The target is an Hpt domain-containing protein from unclassified Maricaulis, and the sequence used may be one domain of it.

Target sequence: MSDWTDKPEMDRTTIGVLRTAIGDVAFTEMRGKFVEDLQNLHQRYGEAVASGDTQAQRETAHALKGAAANIGLQKLAALAACLETETDLDAARAEMSSVFQSAISALEMDTA

Starting nanobody, with residues numbered sequentially along the chain: QVQLQESGGGLVQAGGSLRLSCAASGRTFSILYEGWFRQAPGKEREFVAAINWSDGSTNYADSVKGRFTISRDNAKNTVYLQMNSLKPEDTAVYYCAALAYPSGGLLRFYWGQGTQVTVSS

The predicted pose of the binder on its target:
């Protein structure tokens, strides 16, 4: 099975401590900025694939991996690592939209 | 990238004081919030104190209000945690954390490596 299949969706430690530190109003604003950045990277990766630009694919996958890992999106970060290293690439691309949408849903879920 | 370096931890007797420092360094960056968290063995990491870089407003956990004070020195890119009236229950690894934009980069949450504070009875 692919490296991301058994990874948890999310480790909520980072966003939980951030919410506690800055309060609900500021947290909602900052969460929105994280989501916007992830969405922009997802779109840019798709554009790089469509144009055949392998350098942009690796750079965008690297950025997506880092952004996802930073806020605890473990499954998305693992899939993005495979996009970056071109490991299991066909499977990673095939599952990317569903893994991405699930990650955004988890990030936007209000659990604190 | 932003790097956070804690200092000032150590061993102190109950009732004593310590001042922790967290220096932020690295490439050009804008800090939005900075704060302190702590983790005792077998426990979850918990919030201690935070400061908003733009307006200087502060927030504290109930367990430390009145005893701990967070402050900043903008010229040194350094945040301090003054810890007074220390109790054995304050024993933990203390971590500095920041929410910041590196130049040309994305919003990121950063952790320091931690500094041990041990309060003996």
């Amino acid at each position: 099975m692919s490296d991301w299949t058994d990874k948890p969706e999310m480790d909520r430690t980072t966003i939980g401590v951030l919410r506690t530190a800055i309060g609900d109003v500021a947290f909602t604003e900052m969460r929105g900025k994280f989501v916007e950045d992830l969405q922009n990277l997802h779109q840019r990766y798709g554009e790089a694939v469509a144009s055949g630009d392998t350098q942009a694919q690796r750079e965008t996958a690297h950025a997506l991996k880092g952004a996802a890992a930073n806020i605890g999106l473990q499954k998305l970060a693992a899939l993005a690592a495979c996009l970056e290293t071109e490991t299991d690439l066909d499977a990673a691309r095939a599952e990317m939209s569903s893994v991405f949408q699930s990650a955004i849903s988890a990030l936007e879920m209000d659990t604190a | 990238q932003v790097q956070l370096q804690e200092s000032g931890g150590g061993l102190v007797q109950a009732g004593g004081s310590l001042r922790l420092s967290c220096a932020a360094s690295g490439r050009t960056f804008s800090i939005l919030y900075e704060g302190w968290f702590r983790q005792a063995p077998g426990k979850e990491r918990e919030f201690v104190a935070a400061i908003n870089w733009s307006d200087g407003s502060t927030n504290y956990a109930d367990s430390v209000k009145g005893r701990f004070t967070i402050s900043r020195d903008n010229a040194k890119n350094t945040v301090y945690l003054q810890m007074n009236s220390l109790k054995p229950e304050d024993t933990a690894v203390y971590y500095c954390a920041a929410l910041a934009y590196p130049s040309g980069g994305l919003l990121r949450f950063y952790w320091g490596q931690g500094t041990q504070v041990t309060v003996s009875s």

All structures and outcomes below are computed, not measured, so every statement about binding is a prediction drawn from modelled structures.

The first candidate combines two changes in the nanobody, Leu32→Pro in CDR1 and Leu107→Glu in CDR3. In the starting design, Leu32 only brushes target Met30, while Leu107 packs against target Lys33 and Phe34. Together the changes are predicted to strongly destabilize the complex, and the starting design remains the running best. The model gives no reliable placement for either new side chain, so the new contacts cannot be read. A likely factor is that Glu107 puts a charge where an oily side chain had covered Phe34, although the pair does not show how much of the loss belongs to Pro32.

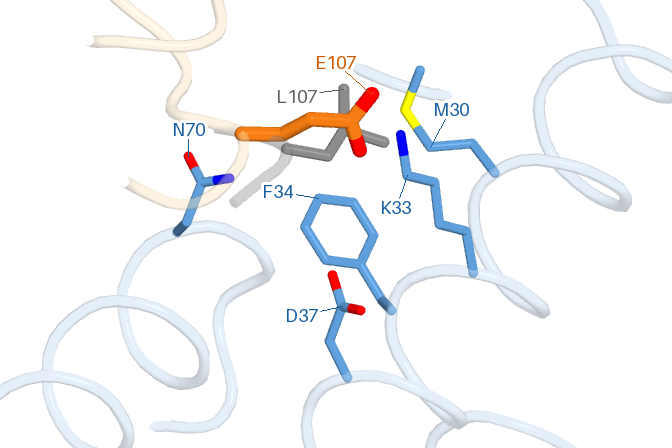
Close-up of the binder change Leu107→Glu, with the old side chain in gray, the new one in orange and target residues Met30, Lys33, Phe34, Asp37 and Asn70 in blue. Here and below, any dashes link polar atoms that lie close in one sampled model; some don't hold up in repeat predictions, and the text doesn't count them.

The next candidate changes two neighbours in CDR3, Arg108→Ser and Phe109→Met. Arg108 lies against target Asn70. Phe109 packs on target Thr14, Val17 and Leu18, and its backbone hydrogen-bonds to Asn70. This candidate, too, is predicted to destabilize the complex by a large margin, and neither change is kept. Neither Ser108 nor Met109 is placed with confidence. Ser is much smaller than Arg, and Met lacks the aromatic ring of Phe, so lost contact surface is a plausible cause; the two contributions cannot be separated.

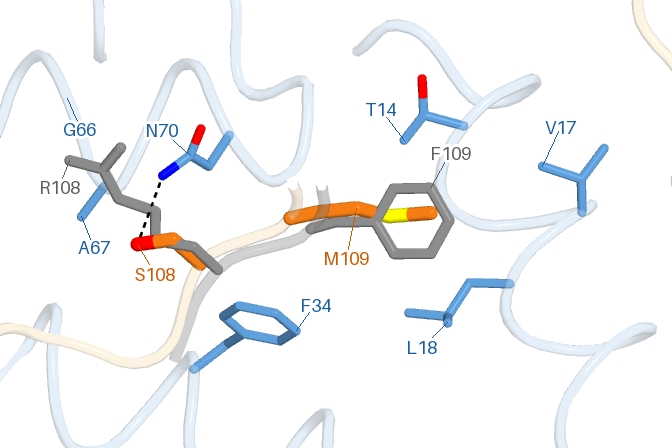
Close-up of the binder changes Phe109→Met and Arg108→Ser, with target residues Thr14, Val17, Leu18, Phe34, Gly66, Ala67 and Asn70.

Tyr33→Ile in CDR1 is then paired with Leu106→Phe in CDR3. Tyr33 packs on target Ile22, and Leu106 sits against target Asp37 and Leu41. The complex is predicted to be strongly destabilized, leaving the starting design as the running best. The modelled positions of Ile33 and Phe106 are too uncertain to interpret. Ile is hydrophobic but has neither the ring nor the hydroxyl of Tyr, which may matter beside Ile22, yet the larger Phe106 could equally be at fault.

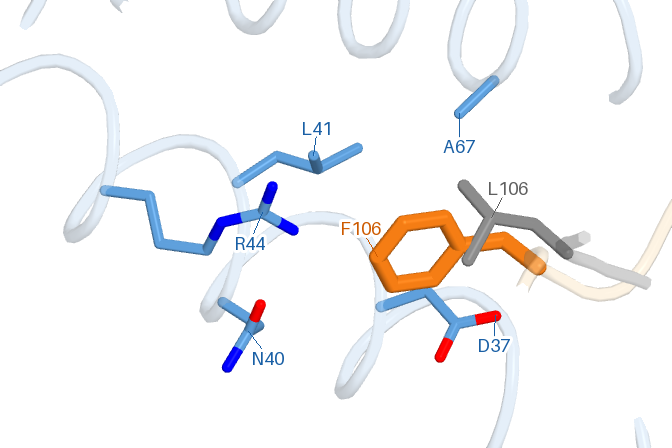
Close-up of the binder change Leu106→Phe, with target residues Asp37, Asn40, Leu41, Arg44 and Ala67.

Leu32→Ile in CDR1 and Phe109→Ile in CDR3 form the following candidate. Leu32 has only its slight touch on target Met30, whereas Phe109 covers Thr14, Val17 and Leu18 and holds its backbone hydrogen bond to Asn70. This pair is predicted to stabilize the complex, and both changes are carried forward in a new running best. Ile109 packs on target Thr14 and Phe34 and keeps the backbone bond to Asn70, while Ile32 has no lasting contact. The framework residue Phe37 also gains packing on target Ala21. The more compact Ile109 may suit the surface near Phe34 better, though a share of the gain could come from Ile32.

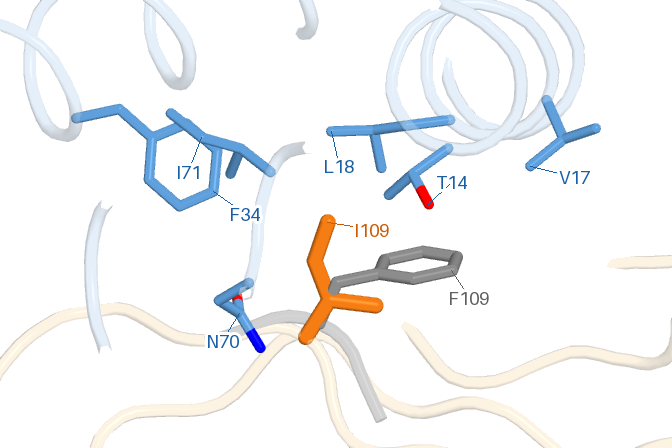
Close-up of the binder change Phe109→Ile, with target residues Thr14, Val17, Leu18, Phe34, Asn70 and Ile71.

On this new background, Leu106→Phe is combined with Arg108→Trp, both in CDR3. Leu106 now packs on target Asp37, and Arg108 on Asn70. The candidate is predicted to destabilize the complex strongly, so the running best stands. This happens even though the modelled contacts grow: Phe106 reaches Asp37 and Leu41, Trp108 covers Gly66, Ala67 and Asn70, and the backbone of Leu107 gains a hydrogen bond to Asp37. The contacts therefore do not explain the result, and the pair alone does not say which aromatic residue is responsible.

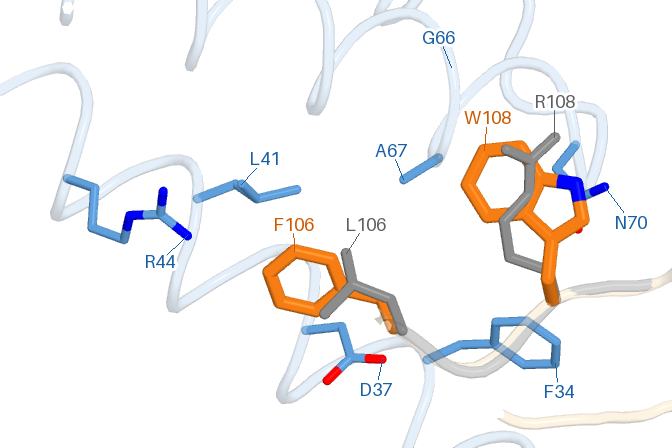
Close-up of the binder changes Arg108→Trp and Leu106→Phe, with target residues Phe34, Asp37, Leu41, Arg44, Gly66, Ala67 and Asn70.

Arg108→Trp is now tried alone, with Leu106 left in place. Arg108 again starts from its packing on target Asn70. By itself the change is predicted to destabilize the complex plainly, but less severely than the previous pair, and it is not kept. Trp108 makes the same contacts with Gly66, Ala67 and Asn70, and the Leu107 backbone again bonds to Asp37. Trp108 thus carries a cost of its own, and adding Phe106 to it appears to make matters worse. The bulk of Trp may be hard to accommodate here, but the listed contacts do not show a fault.

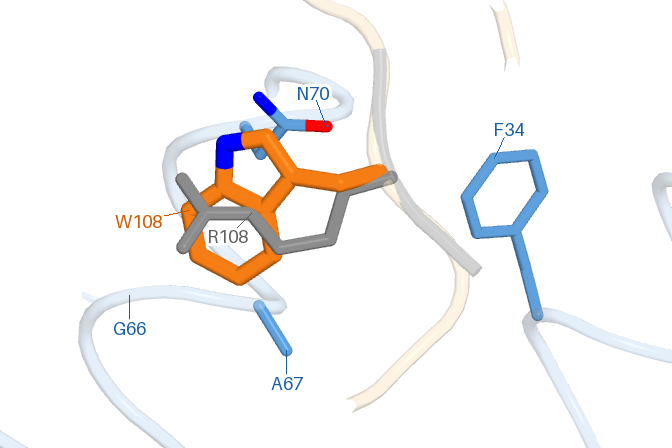
Close-up of the binder change Arg108→Trp, with target residues Phe34, Gly66, Ala67 and Asn70.

Two adjacent CDR3 changes follow, Leu106→Lys and Leu107→Tyr. Leu106 packs on target Asp37; Leu107 packs on Met30, Lys33 and Phe34. A large destabilization of the complex is predicted, and both leucines stay. No trustworthy position emerges for either replacement. Lys106 could in principle attract the negative Asp37, but any such benefit is evidently not enough in this pair. Tyr107 brings a polar hydroxyl to a largely hydrophobic contact, which may contribute.

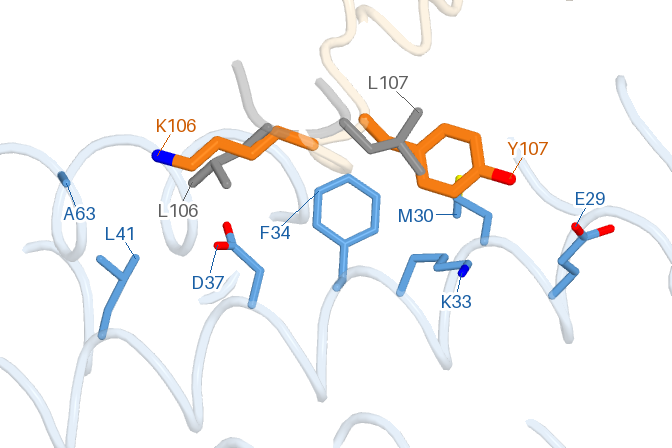
Close-up of the binder changes Leu107→Tyr and Leu106→Lys, with target residues Glu29, Met30, Lys33, Phe34, Asp37, Leu41 and Ala63.

A single change, Pro102→Asp, comes next. Pro102 lies in CDR3 but has no steady contact with the target. The change is predicted to stabilize the complex, and Asp102 joins the running best. Asp102 does not settle onto the target either; what appears instead is a hydrogen bond from the backbone of Leu107 to target Asp37. Since proline restricts the backbone and aspartate does so much less, the benefit may come through the shape of the loop. The new bond is not a sufficient explanation, because it also appears with the unfavorable Trp108.

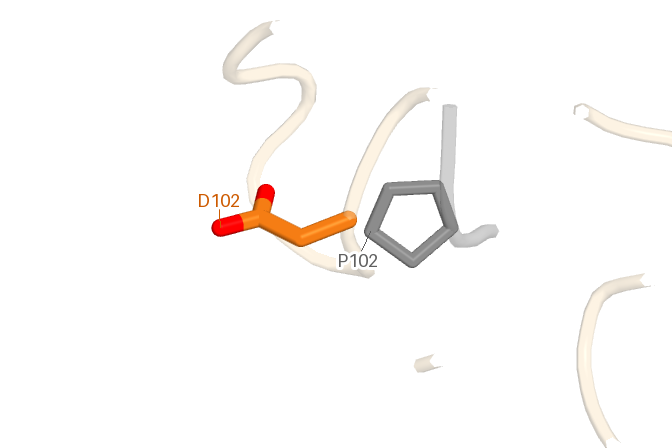
Close-up of the binder change Pro102→Asp, with no target residue close enough to be drawn.

Tyr33→Ile returns, this time alone. The CDR1 tyrosine packs on target Ile22 in the running best. Its replacement is predicted to destabilize the complex strongly, and Tyr33 is retained. Ile33 has no dependable modelled placement. With no second change to share the blame, the loss belongs to this position: a hydrophobic side chain is not enough beside Ile22, perhaps because the aromatic ring, the hydroxyl or both are needed.

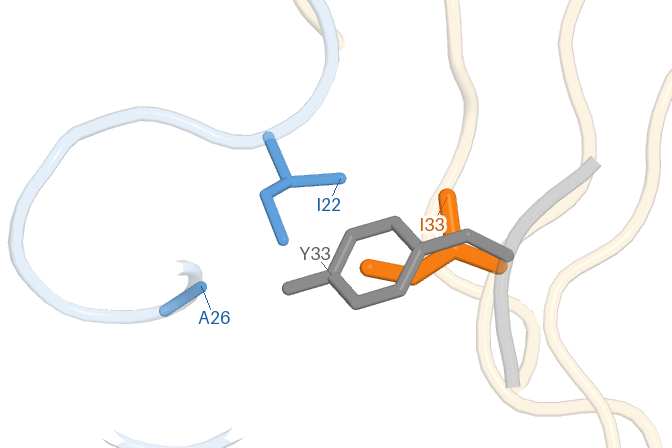
Close-up of the binder change Tyr33→Ile, with target residues Ile22 and Ala26.

The next candidate joins Tyr33→Ser in CDR1 with Ile109→Phe in CDR3, the latter restoring the starting residue. Tyr33 packs on target Ile22. Ile109 packs on Phe34, with its backbone hydrogen-bonded to Asn70. The prediction is again a strongly destabilized complex, and the running best does not change. Neither new side chain can be located with confidence. Ser33 keeps a hydroxyl but loses the whole ring, so lost packing on Ile22 is a reasonable suspicion; what Phe109 does on this background remains unresolved.

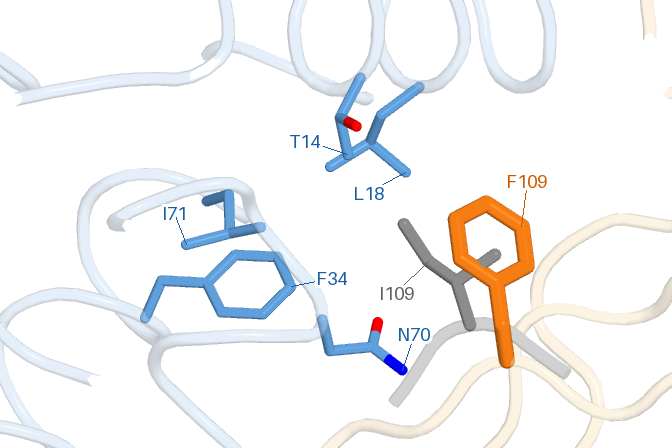
Close-up of the binder change Ile109→Phe, with target residues Thr14, Leu18, Phe34, Asn70 and Ile71.

Tyr33→Phe in CDR1 is then introduced with Tyr101→Ser in CDR3. Tyr33 holds its place on target Ile22, while Tyr101 only grazes target Lys33. This pair is predicted to destabilize the complex by a wide margin and is set aside. The model is unsure of both Phe33 and Ser101. Phe differs from Tyr only by the missing hydroxyl, so that group may matter at position 33, but the simultaneous loss of the Tyr101 ring prevents a firm assignment.

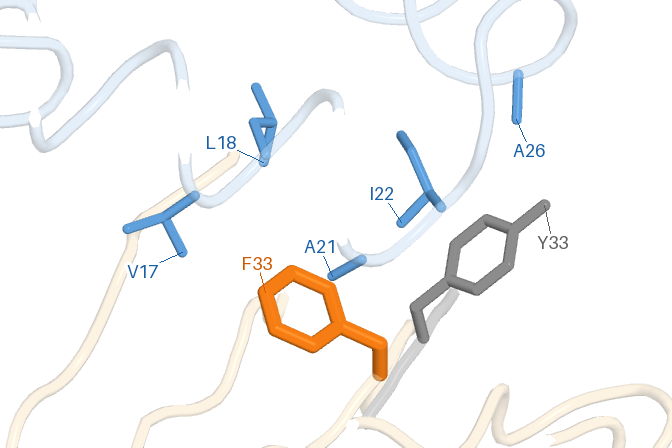
Close-up of the binder change Tyr33→Phe, with target residues Val17, Leu18, Ala21, Ile22 and Ala26.

Ile109→Leu tests a subtle difference in CDR3. Ile109 packs on target Phe34 and has its backbone bond to Asn70. Despite the similarity of the two side chains, the change is predicted to destabilize the complex strongly, and Ile109 remains. Leu109 preserves the backbone bond but no longer packs on Phe34. The two residues are equal in size and hydrophobicity and differ in branching, so the shape of the side chain probably matters here, with the lost Phe34 contact the visible sign.

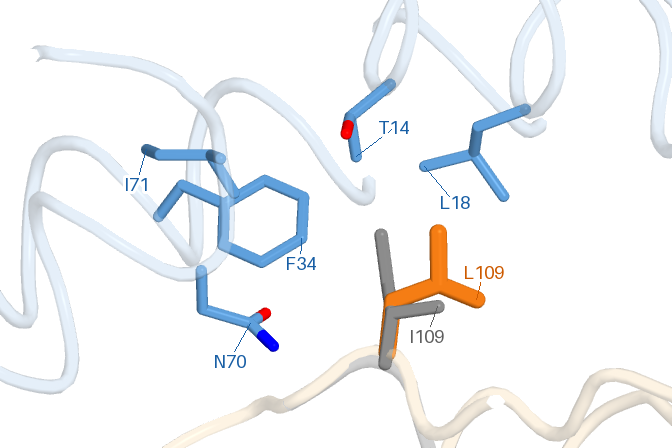
Close-up of the binder change Ile109→Leu, with target residues Thr14, Leu18, Phe34, Asn70 and Ile71.

Ala50→Pro in CDR2 and Gly105→Ser in CDR3 are examined together. Ala50 packs on target Ala21, and Gly105 makes slight contact with target Asp37. The pair is predicted to leave the stability of the complex essentially unchanged, and neither change is carried forward. Pro50 still packs on Ala21, and Ser105 lightly meets both Lys33 and Asp37. Meanwhile, the side chain of Asn59 in CDR2 loses a hydrogen bond to the backbone of Ala21. The contacts do not reveal why this loss carries no net penalty.

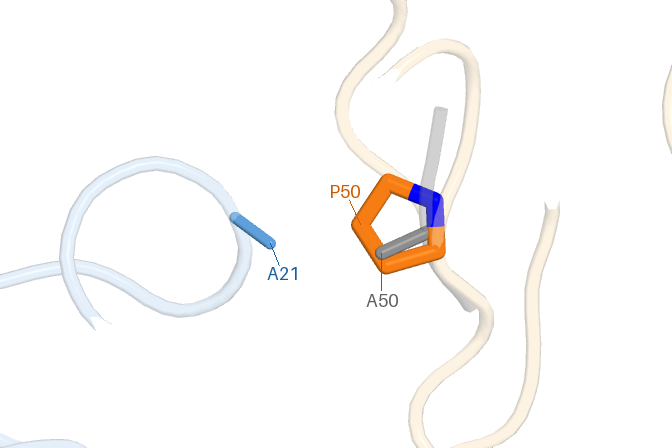
Close-up of the binder change Ala50→Pro, with target residue Ala21.

Phe29→Ser in CDR1 accompanies Arg108→Phe in CDR3. Phe29 has no steady contact with the target, and Arg108 packs on target Asn70. The two changes are predicted to stabilize the complex, and both enter the running best. Phe108 packs on Gly66, Ala67 and Asn70, while Ser29 stays clear of the target. The backbone of Gly105 also gains a hydrogen bond to Lys33. Trp108 reached the same three residues with a worse result, so contact alone is not the answer; the smaller ring of Phe may fit better, and Ser29 may also help.

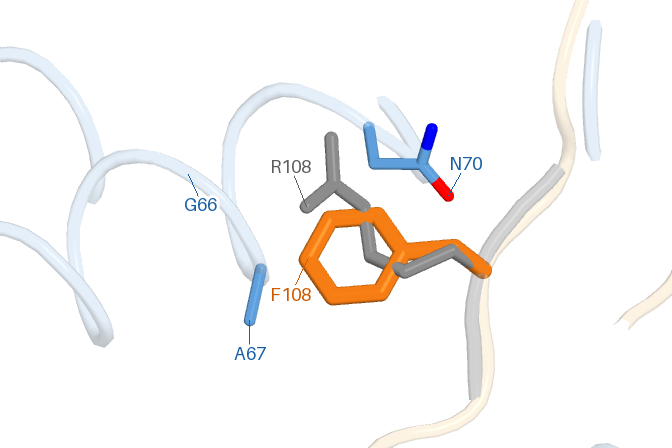
Close-up of the binder change Arg108→Phe, with target residues Gly66, Ala67 and Asn70.

Leu107→Gly is made alone in CDR3. Leu107 packs on target Met30, Lys33 and Phe34, and its backbone hydrogen-bonds to Asp37. Its replacement is predicted to be strongly destabilizing to the complex, so the leucine is kept. Gly107 has no settled modelled pose. Glycine has no side chain with which to cover the three target residues, and this loss of hydrophobic contact is the most likely reason.

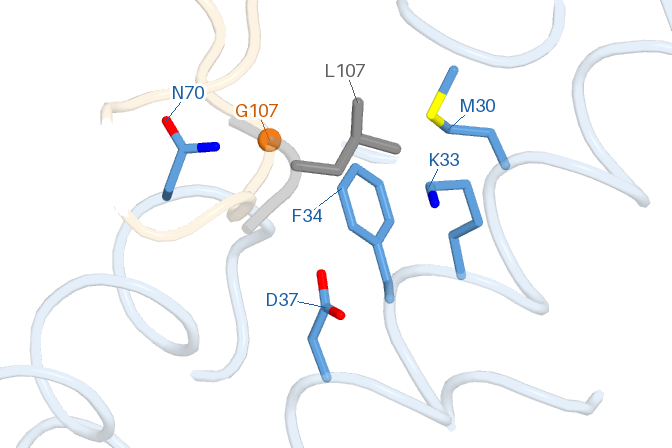
Close-up of the binder change Leu107→Gly, with target residues Met30, Lys33, Phe34, Asp37 and Asn70.

Another CDR3 pair is Tyr101→Val and Leu106→Arg. Tyr101 now packs on target Lys33, and Leu106 on Asp37 and Leu41. The complex is predicted to be heavily destabilized, and the running best is untouched. Neither Val101 nor Arg106 has a placement worth interpreting. Arg106 carries a charge that could attract Asp37 but is poorly suited to Leu41, a possible source of the loss; Val101 also removes an aromatic ring from Lys33, so the blame remains shared.

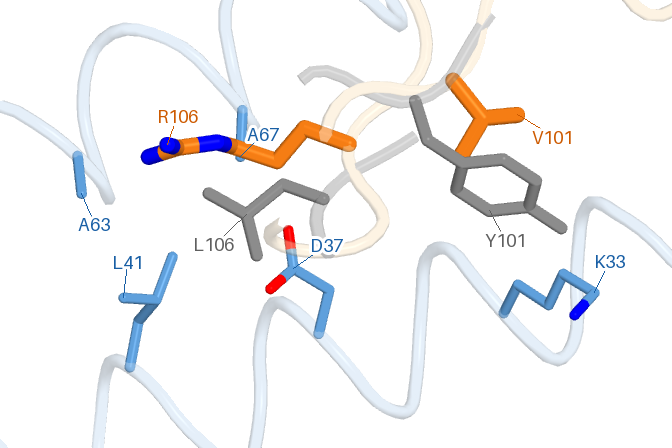
Close-up of the binder changes Leu106→Arg and Tyr101→Val, with target residues Lys33, Asp37, Leu41, Ala63 and Ala67.

Tyr33→Glu in CDR1 is coupled with Ala50→Val in CDR2. Tyr33 packs on target Ile22 and Ala50 on neighbouring Ala21. The pair is predicted to destabilize the complex strongly, and both original residues stay. The model offers no dependable view of Glu33 or Val50. A negative charge is a poor match for hydrophobic Ile22, which probably contributes, while the effect of the slightly larger Val50 cannot be isolated.

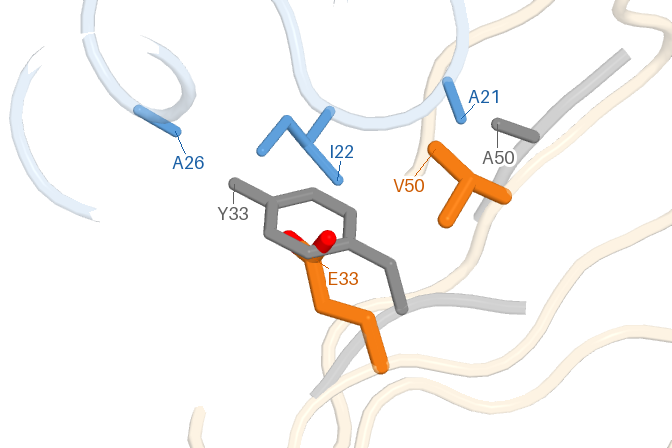
Close-up of the binder changes Tyr33→Glu and Ala50→Val, with target residues Ala21, Ile22 and Ala26.

Leu99→Phe and Phe108→Ile alter two hydrophobic CDR3 contacts at once. Leu99 packs on target Met30, and Phe108 covers Gly66, Ala67 and Asn70. A strong destabilization of the complex is predicted, and neither change is accepted. The new side chains have no confident positions. Ile108 lacks the flat ring of Phe108, and Phe99 is bulkier than Leu99; either could disturb the interface, and the pair does not distinguish them.

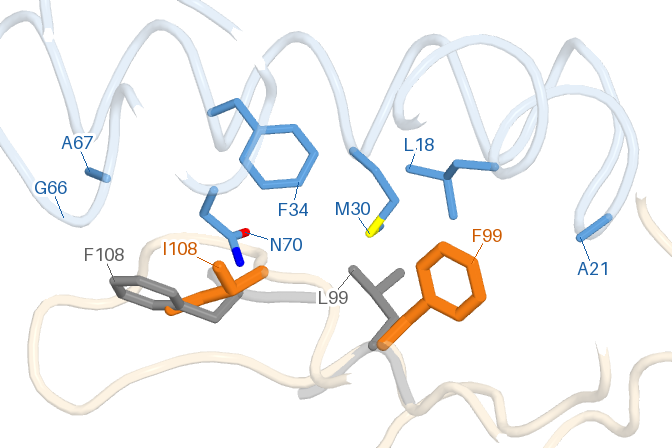
Close-up of the binder changes Leu99→Phe and Phe108→Ile, with the variant laid onto the earlier design's pose and target residues Leu18, Ala21, Met30, Phe34, Gly66, Ala67 and Asn70.

Tyr33→Ile appears once more, now with Leu107→Phe. Tyr33 packs on target Ile22; Leu107 packs on Met30, Lys33 and Phe34 and supplies the backbone bond to Asp37. The combination is predicted to destabilize the complex strongly, and the running best is retained. Ile33 and Phe107 are both left without a reliable pose. Ile33 was already strongly unfavorable alone, so it may account for much of the loss, and the merit of Phe107 stays unknown.

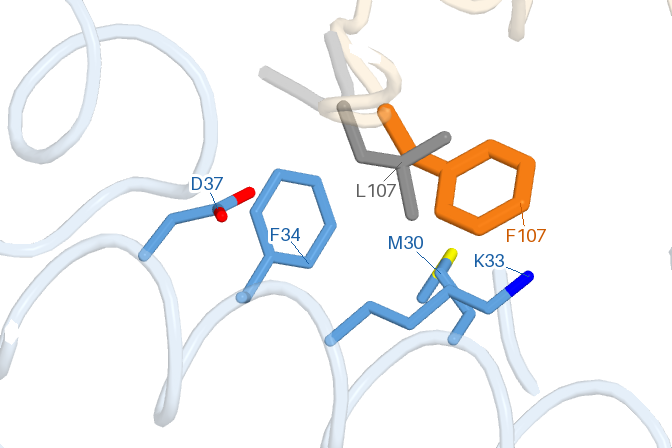
Close-up of the binder change Leu107→Phe, with target residues Met30, Lys33, Phe34 and Asp37.

The overall best design is therefore the one that carries Phe29→Ser, Leu32→Ile, Pro102→Asp, Arg108→Phe and Phe109→Ile. Relative to the starting nanobody, it is predicted to stabilize the complex by a large margin, and its modelled interface is confident.

Final nanobody sequence: QVQLQESGGGLVQAGGSLRLSCAASGRTSSIIYEGWFRQAPGKEREFVAAINWSDGSTNYADSVKGRFTISRDNAKNTVYLQMNSLKPEDTAVYYCAALAYDSGGLLFIYWGQGTQVTVSS

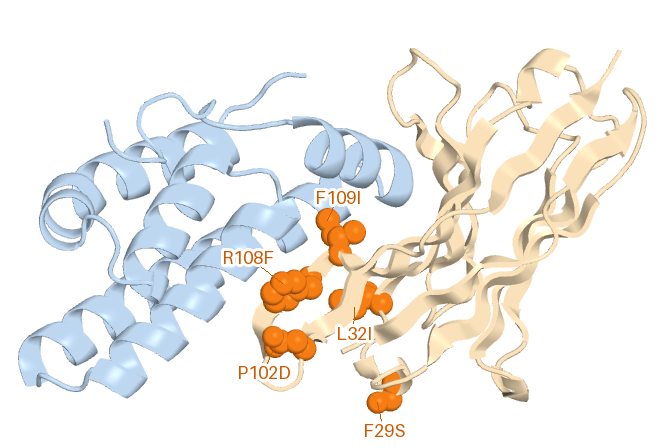
The whole final complex, with the target in pale blue, the binder in pale orange and the side chains that differ from the start as orange spheres.

The predictions favor a nanobody that lays a mostly hydrophobic surface across the target's helices. At position 33, they favor Tyr against target Ile22: Ile fails alone, and Ser, Phe and Glu each fail alongside another change. At position 107, Leu covers Met30, Lys33 and Phe34; Gly fails alone, while the evidence against Glu, Tyr and Phe comes from pairs. Leu106 is best kept beside Asp37 and Leu41, since Phe, Lys and Arg all appear in strongly unfavorable pairs, and Phe106 seems to add to the cost of Trp108.

Position 109 calls for a side chain of the right shape as well as hydrophobic character. Ile is favored near Phe34, and Leu is strongly unfavorable even with the backbone bond to Asn70 intact. At position 108, Phe is the favored partner for Gly66, Ala67 and Asn70, with the reservation that it arrived with Ser29; Trp is unfavorable alone, and Ser and Ile are unfavorable in pairs. Leu99 on Met30 and Tyr101 on Lys33 are also prudent to keep, though neither position is tested alone.

Around Ala21, framework residues Phe37 and Phe47 and the CDR2 residue Ala50 provide close packing. Pro50 is tolerated together with Ser105, whereas Val50 appears only in an unfavorable pair. Asp102 shows that a loop residue without target contact can still matter. Above all, the predictions advise against placing charge on the hydrophobic contacts, and against assuming that more contacts or a larger aromatic ring will bring a better complex.